# Substitutions in a minibinder against an anti-sigma factor antagonist

A tyrosine stands out at this site on the anti-sigma factor antagonist from Amycolatopsis, in a helical stretch that also carries arginines and isoleucines. Nearby loops add phenylalanines and acidic side chains.

Target sequence: MTTDEGATRSATASVVRTEASGDSGRVLLLGEIDHGAVDQLDQAVEKLLGSGVIHLVLDFEGLNFFDSACISALIRAKTSAEEQGGTVKLANVDRYARRILDITGLLGSFTIEGEESPSARA

Starting binder, with 83 residues and three helices: NDEELKRQFRYVFQLIEEFREKGEDAEELYEEAKDIINELIERKKDELKEEEEEDEEDREILRKFIRFLRSLMEYLDEIKEQQ

All structures and outcomes here come from computational prediction, not measurement. Each variant is built on the best design so far, called the parent sequence, and compared with it. Substitutions always refer to the binder.

## K6R

Problem: K6, in binder helix 1, forms a salt bridge with target D102 and lies against I103. What does arginine do here?

Solution: Predicted binding is improved, and this variant becomes the parent sequence. R6 keeps both partners, and its broader guanidinium group may pair better with the aspartate.

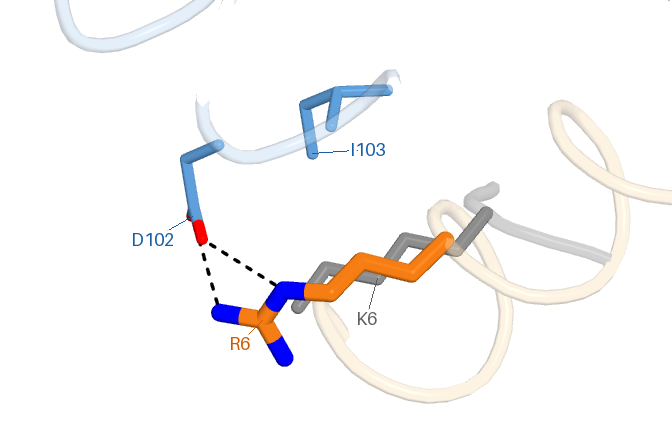
K6R beside target D102 and I103, with the old side chain gray, the new one orange and target residues blue. The close-ups each come from a single predicted structure, whose polar contacts are dashed; only those that persist from model to model count as bonds in the text.

## L62A

Problem: L62, in binder helix 3, has no consistent target contact. What follows from trimming it to alanine?

Solution: Predicted binding is essentially unchanged, so L62 stays. Alanine also lacks a partner, although binder V9's predecessor in this helix bundle is not involved directly: F9 simply gains contact with target T104.

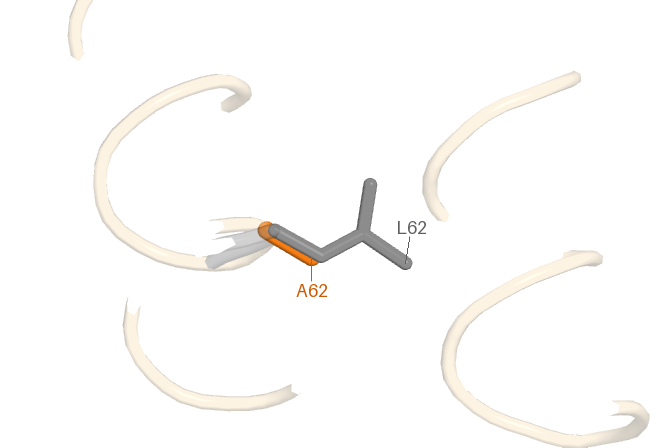
L62A, with no target residue near enough to draw.

## F9Y, D55I and F68M

Problem: Binder F9 (helix 1) rests on target I103, loop residue D55 grazes target R95, and F68 (helix 3) nestles among target D67, S68, I71 and I100. How does replacing all three fare?

Solution: Computed binding goes down sharply, and the variant is dropped. No reliable bound arrangement emerges. Losing the well-surrounded F68 ring is a plausible cause, but the substitutions are not separated.

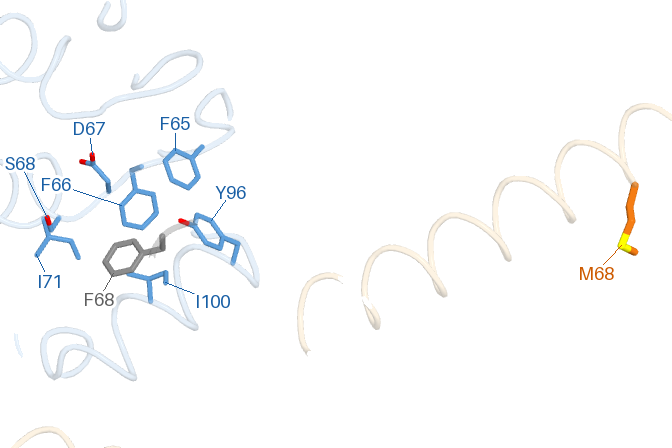
F68M overlaid on the parent pose, with target S68, I71, I100 and neighbours.

## F9V, I61T and F65V

Problem: Binder F9 touches target I103. In helix 3, binder I61 meets target R95 and Y96, and binder F65 meets target I100 and I103. What do smaller side chains do?

Solution: The modelled interface improves, and all three substitutions enter the parent sequence. V9 contacts target I103 and T104, T61 contacts Y96 and R99, and V65 contacts Y96, though binder S71 loses its hydrogen bond to target D67. The compact, branched residues may fit better together, but none can be credited alone.

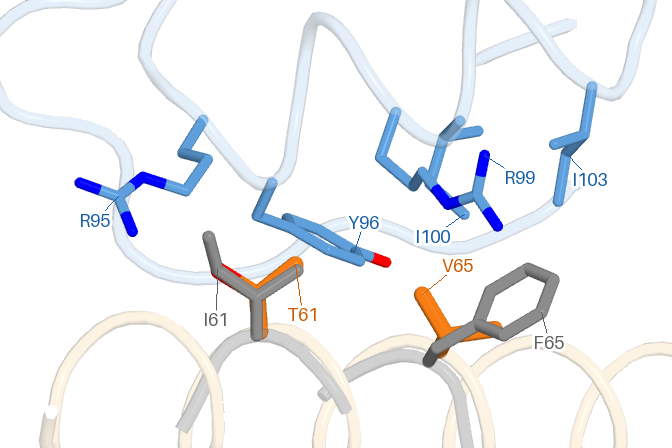
I61T and F65V with target R95, Y96, R99, I100 and I103.

## E57F, R67D and S71R

Problem: In binder helix 3, E57 pairs with target R95, R67 pairs with target E32 and leans on target F65, and S71 brushes target D67. What happens when their charges change?

Solution: Predicted binding is greatly reduced, so the parent sequence stands. The binder cannot be placed with confidence. Electrostatics is a likely reason, since E57F removes a partner for R95 and R67D would put an acid near E32.

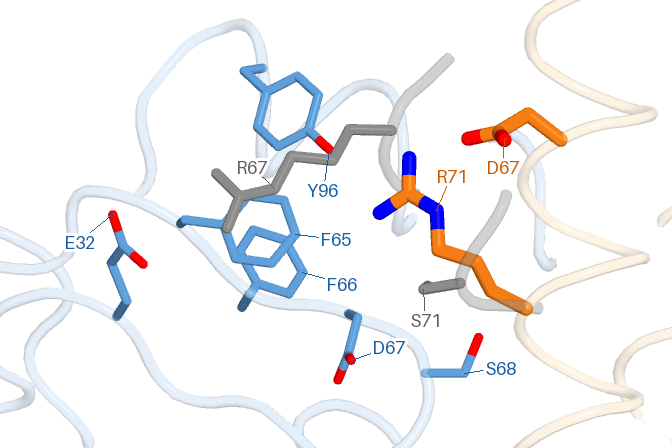
S71R and R67D with target E32, F65, D67 and neighbours.

## E3A

Problem: E3, in binder helix 1, makes no lasting target contact. Does removing its charge matter?

Solution: Computed binding holds about level, and E3 is retained. Alanine makes no steady contact either, which suggests that the position lies outside the interface.

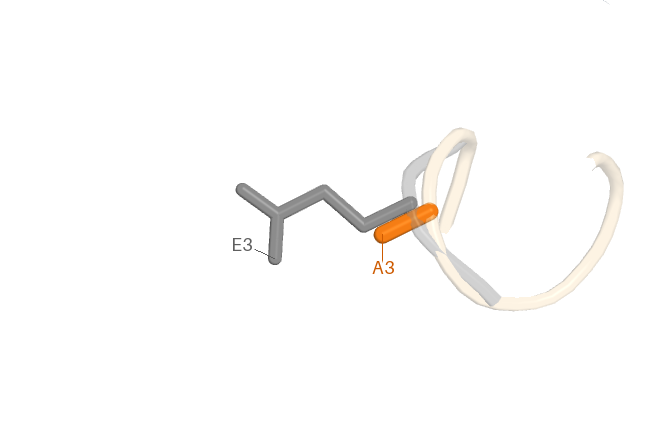
E3A, with no target residue in drawing range.

## D55P, F68I and L72M

Problem: Binder D55 now forms a salt bridge with target R95, F68 contacts target D67, S68, I71 and I100, and L72 (helix 3) grazes target S68. What do these replacements bring?

Solution: The modelled interface deteriorates markedly, and the variant is set aside. The binder shifts, P55 loses the salt bridge, and I68 reaches only D67 and I100. M72 gains packing and a backbone hydrogen bond with S68, and binder F13 reaches target I71 and I75, but binder R20 nears the like-charged target R76. The new packing apparently cannot offset the disruption.

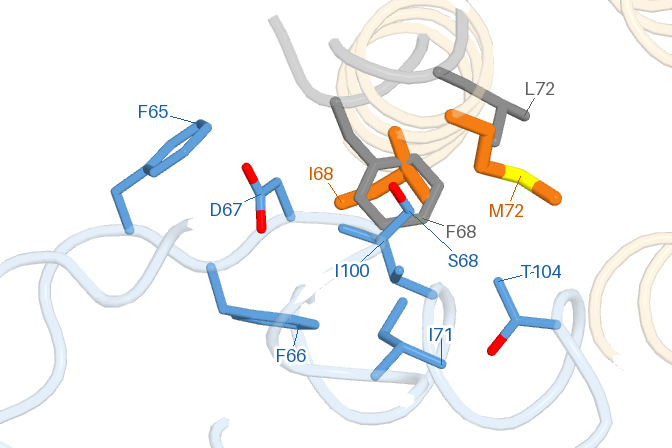
F68I and L72M with target D67, S68, I71, I100 and neighbours.

## E39Q

Problem: E39, in binder helix 2, has no regular target partner. What does a neutral amide change?

Solution: Predicted binding is about the same, and the substitution is not kept. Q39 also has no partner, so this charge probably matters little to the target.

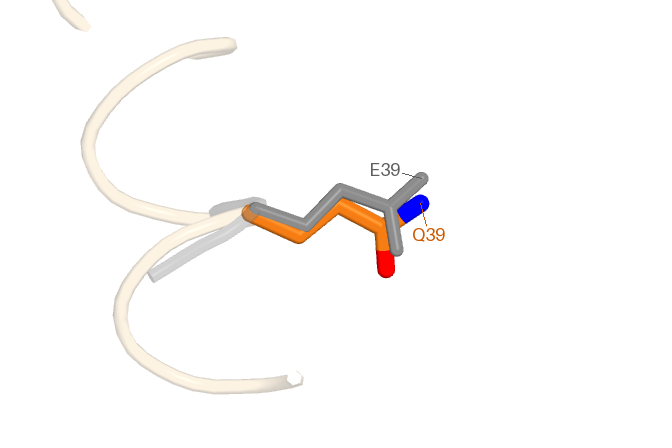
E39Q, with no target residue close enough to show.

## R6Q, R67Q and L72V

Problem: Binder R6 and R67 form salt bridges with target D102 and E32 respectively, while L72 skims target S68. How do two glutamines and a valine compare?

Solution: They are expected to reduce affinity substantially and are discarded. Q6 hydrogen-bonds to D102, Q67 still rests on target F65, and V72 skims S68. Both salt bridges vanish, as does binder V65's contact with target Y96. Neutral contacts may be a poor exchange for charge pairs.

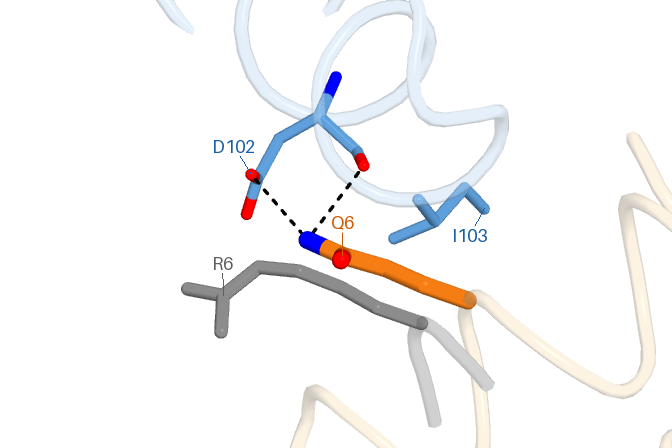
R6Q with target D102 and I103.

## L5N, V9A and R10K

Problem: In binder helix 1, L5 and V9 cover target I103, V9 also meets T104, and R10 hydrogen-bonds to the T104 backbone. What results from changing all three?

Solution: Computed binding goes down, and the parent sequence is kept. N5 only brushes I103, A9 holds I103 but loses T104, and K10 scarcely reaches T104. Binder D2 also loses its salt bridge to target R99. Thinner hydrophobic cover around I103 may be responsible.

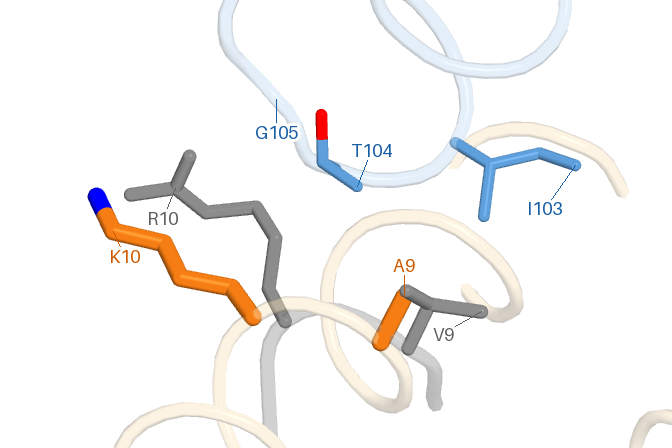
V9A and R10K with target I103, T104 and G105.

## F68K

Problem: Binder F68 sits against target D67, S68, I71 and I100. How does lysine fare in its place?

Solution: Predicted binding is severely reduced, so F68 remains. No dependable pose is found, and here a single substitution is responsible. Burying a charge beside two isoleucines is probably costly, even with D67 nearby.

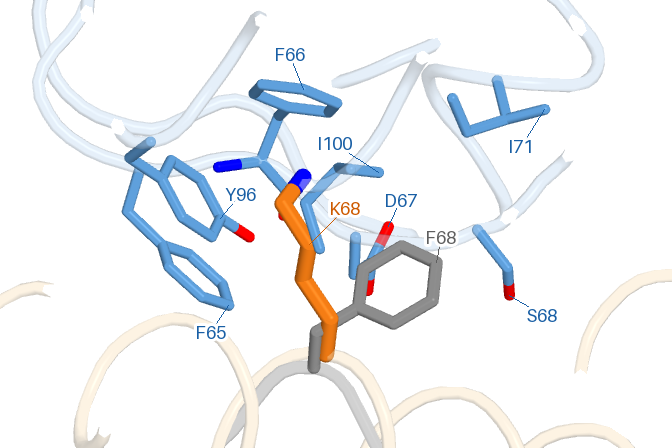
F68K overlaid on the parent pose, with target D67, S68, I71, I100 and neighbours.

## Y75F

Problem: Y75, in binder helix 3, lightly touches target S68. What does removing its hydroxyl do?

Solution: The modelled interface is about as good as before, and Y75 stays. F75 makes no steady contact, so the original touch likely contributes little.

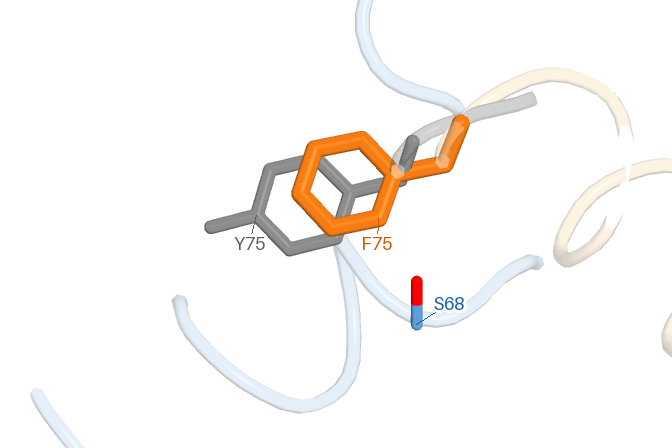
Y75F with target S68.

## V9W

Problem: Binder V9 lies against target I103 and T104. What happens with the much larger tryptophan?

Solution: Predicted binding is effectively unchanged, so valine is retained. W9 additionally reaches target I100, while binder R6 and S71 gain hydrogen bonds to the target's D102 backbone and D67 respectively. The contacts do not explain why no benefit follows.

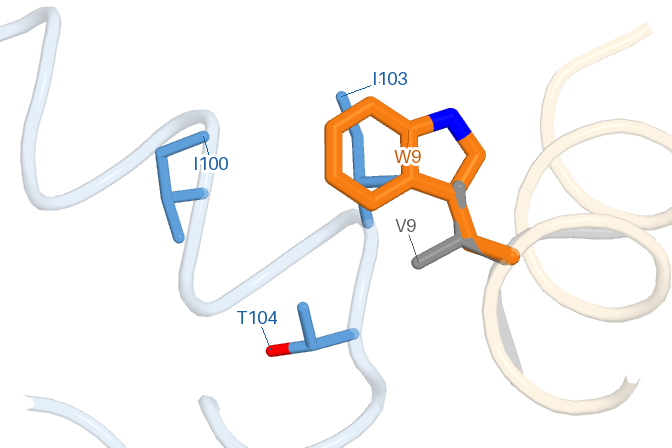
V9W with target I100, I103 and T104.

## R10K

Problem: Binder R10 donates a hydrogen bond to the backbone of target T104. What does lysine do on its own?

Solution: Computed binding stays about level, and R10 is kept. K10 loses the bond, which therefore seems dispensable. This points toward L5N, V9A or the combination as the cause of the earlier decline.

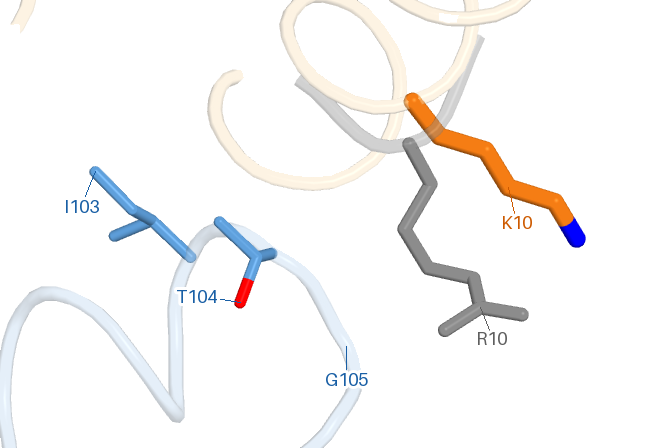
R10K with target I103, T104 and G105.

## K64G

Problem: K64, in binder helix 3, hydrogen-bonds to the backbone of target N64 and lies along target Y96. What is the effect of glycine?

Solution: The modelled interface deteriorates greatly, and the variant is rejected. G64 only grazes Y96 and I100, and binder T61 and V65 also lose hold of Y96. Lysine probably anchors this patch, and glycine may loosen the helix as well.

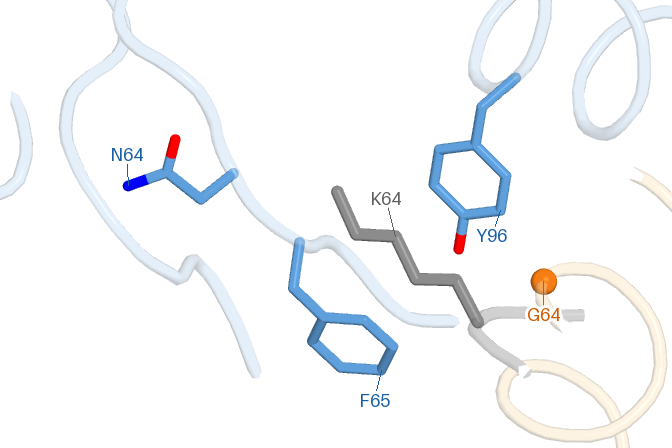
K64G with target N64, F65 and Y96.

## R6Y, R10L and F68V

Problem: Binder R6 pairs with target D102, R10 bonds to the target T104 backbone, and F68 contacts target D67, S68, I71 and I100. How does this combination perform?

Solution: Computed binding goes down steeply, leaving the parent sequence in place. The binder's position becomes uncertain. Valine may underfill the space that F68 occupies, though losing the arginines could also contribute.

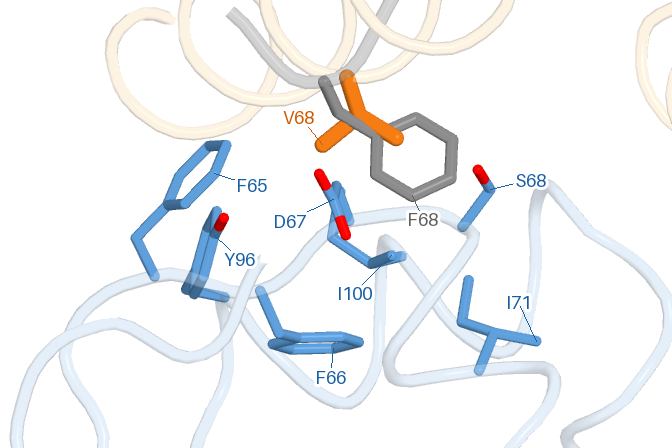
F68V overlaid on the parent pose, with target S68, I71, I100 and neighbours.

## R6E, L72I and E78Y

Problem: Binder R6 forms a salt bridge with target D102, while in helix 3, L72 and E78 just reach target S68 and H35 respectively. What follows from these substitutions?

Solution: They are expected to reduce affinity strongly and are not adopted. E6 touches target I103 and G105 but brings negative charge near D102, and binder I72 and Y78 make no stable contact. Repulsion is a likely contributor, although it is not tested alone.

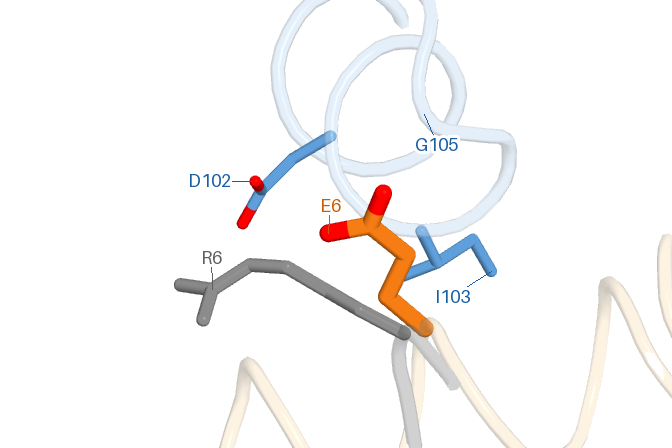
R6E with target D102, I103 and G105.

## D2G, R67L and L72I

Problem: Binder D2 (helix 1) pairs with target R99 while lying near the like-charged D102. Binder R67 engages target E32 and F65, and L72 grazes target S68. What does replacing them do?

Solution: Predicted binding is reduced by a wide margin, and the variant is dropped. L67 still contacts F65, but G2 and I72 have no steady partners, and binder V65 moves from target Y96 to R99. The lost salt bridges probably outweigh any relief from repulsion.

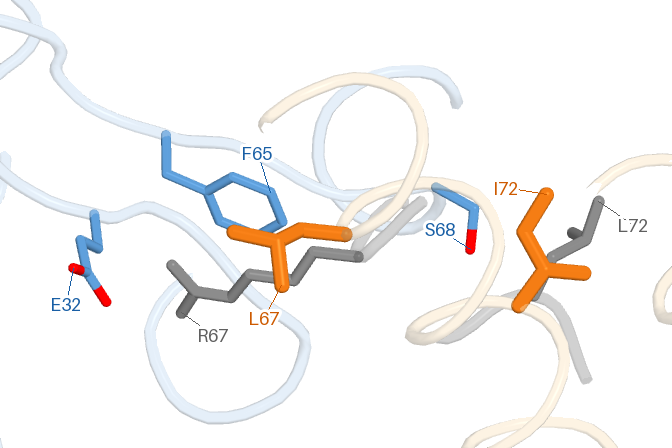
R67L and L72I with target E32, F65 and S68.

## The resulting design

The best design carries K6R, F9V, I61T and F65V. Its interface is modelled with confidence, and its predicted binding is much improved over the start.

Final sequence: NDEELRRQVRYVFQLIEEFREKGEDAEELYEEAKDIINELIERKKDELKEEEEEDEEDRETLRKVIRFLRSLMEYLDEIKEQQ

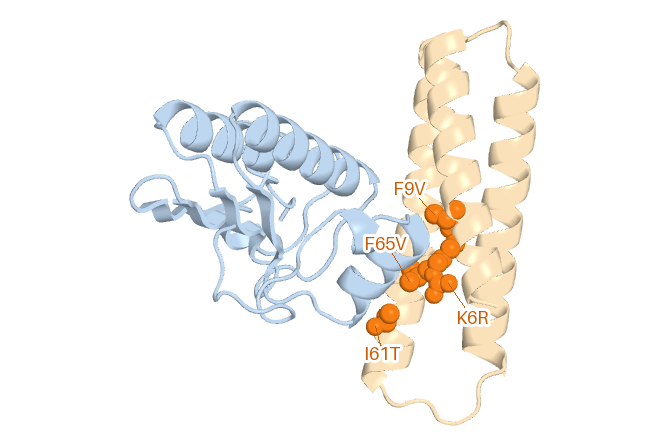
The final complex, with the target pale blue, the binder pale orange and side chains that differ from the start as orange spheres.

## What does this target want from a binder?

The predictions favor phenylalanine at binder position 68, against target D67, S68, I71 and I100, and lysine at 64, reaching target N64 and Y96. Single substitutions support both. Compact residues at binder positions 9, 61 and 65 are favored as a group, though position 9 also accepts tryptophan. Leucine at 5 appears to help cover target I103.

Around this core, the predictions favor complementary charges. Binder R6 opposite target D102 has the most direct support. Binder R67 opposite E32, D2 opposite R99, and acids at 55, 57 and 58 around R95 are supported only by combined substitutions or modelled contacts.

The predictions argue against lysine at 68 and glycine at 64 and, less directly, against aliphatic residues at 68 or neutralizing or reversing the paired charges. The individual substitutions tried at binder positions 3, 10, 39, 62 and 75 make little computed difference.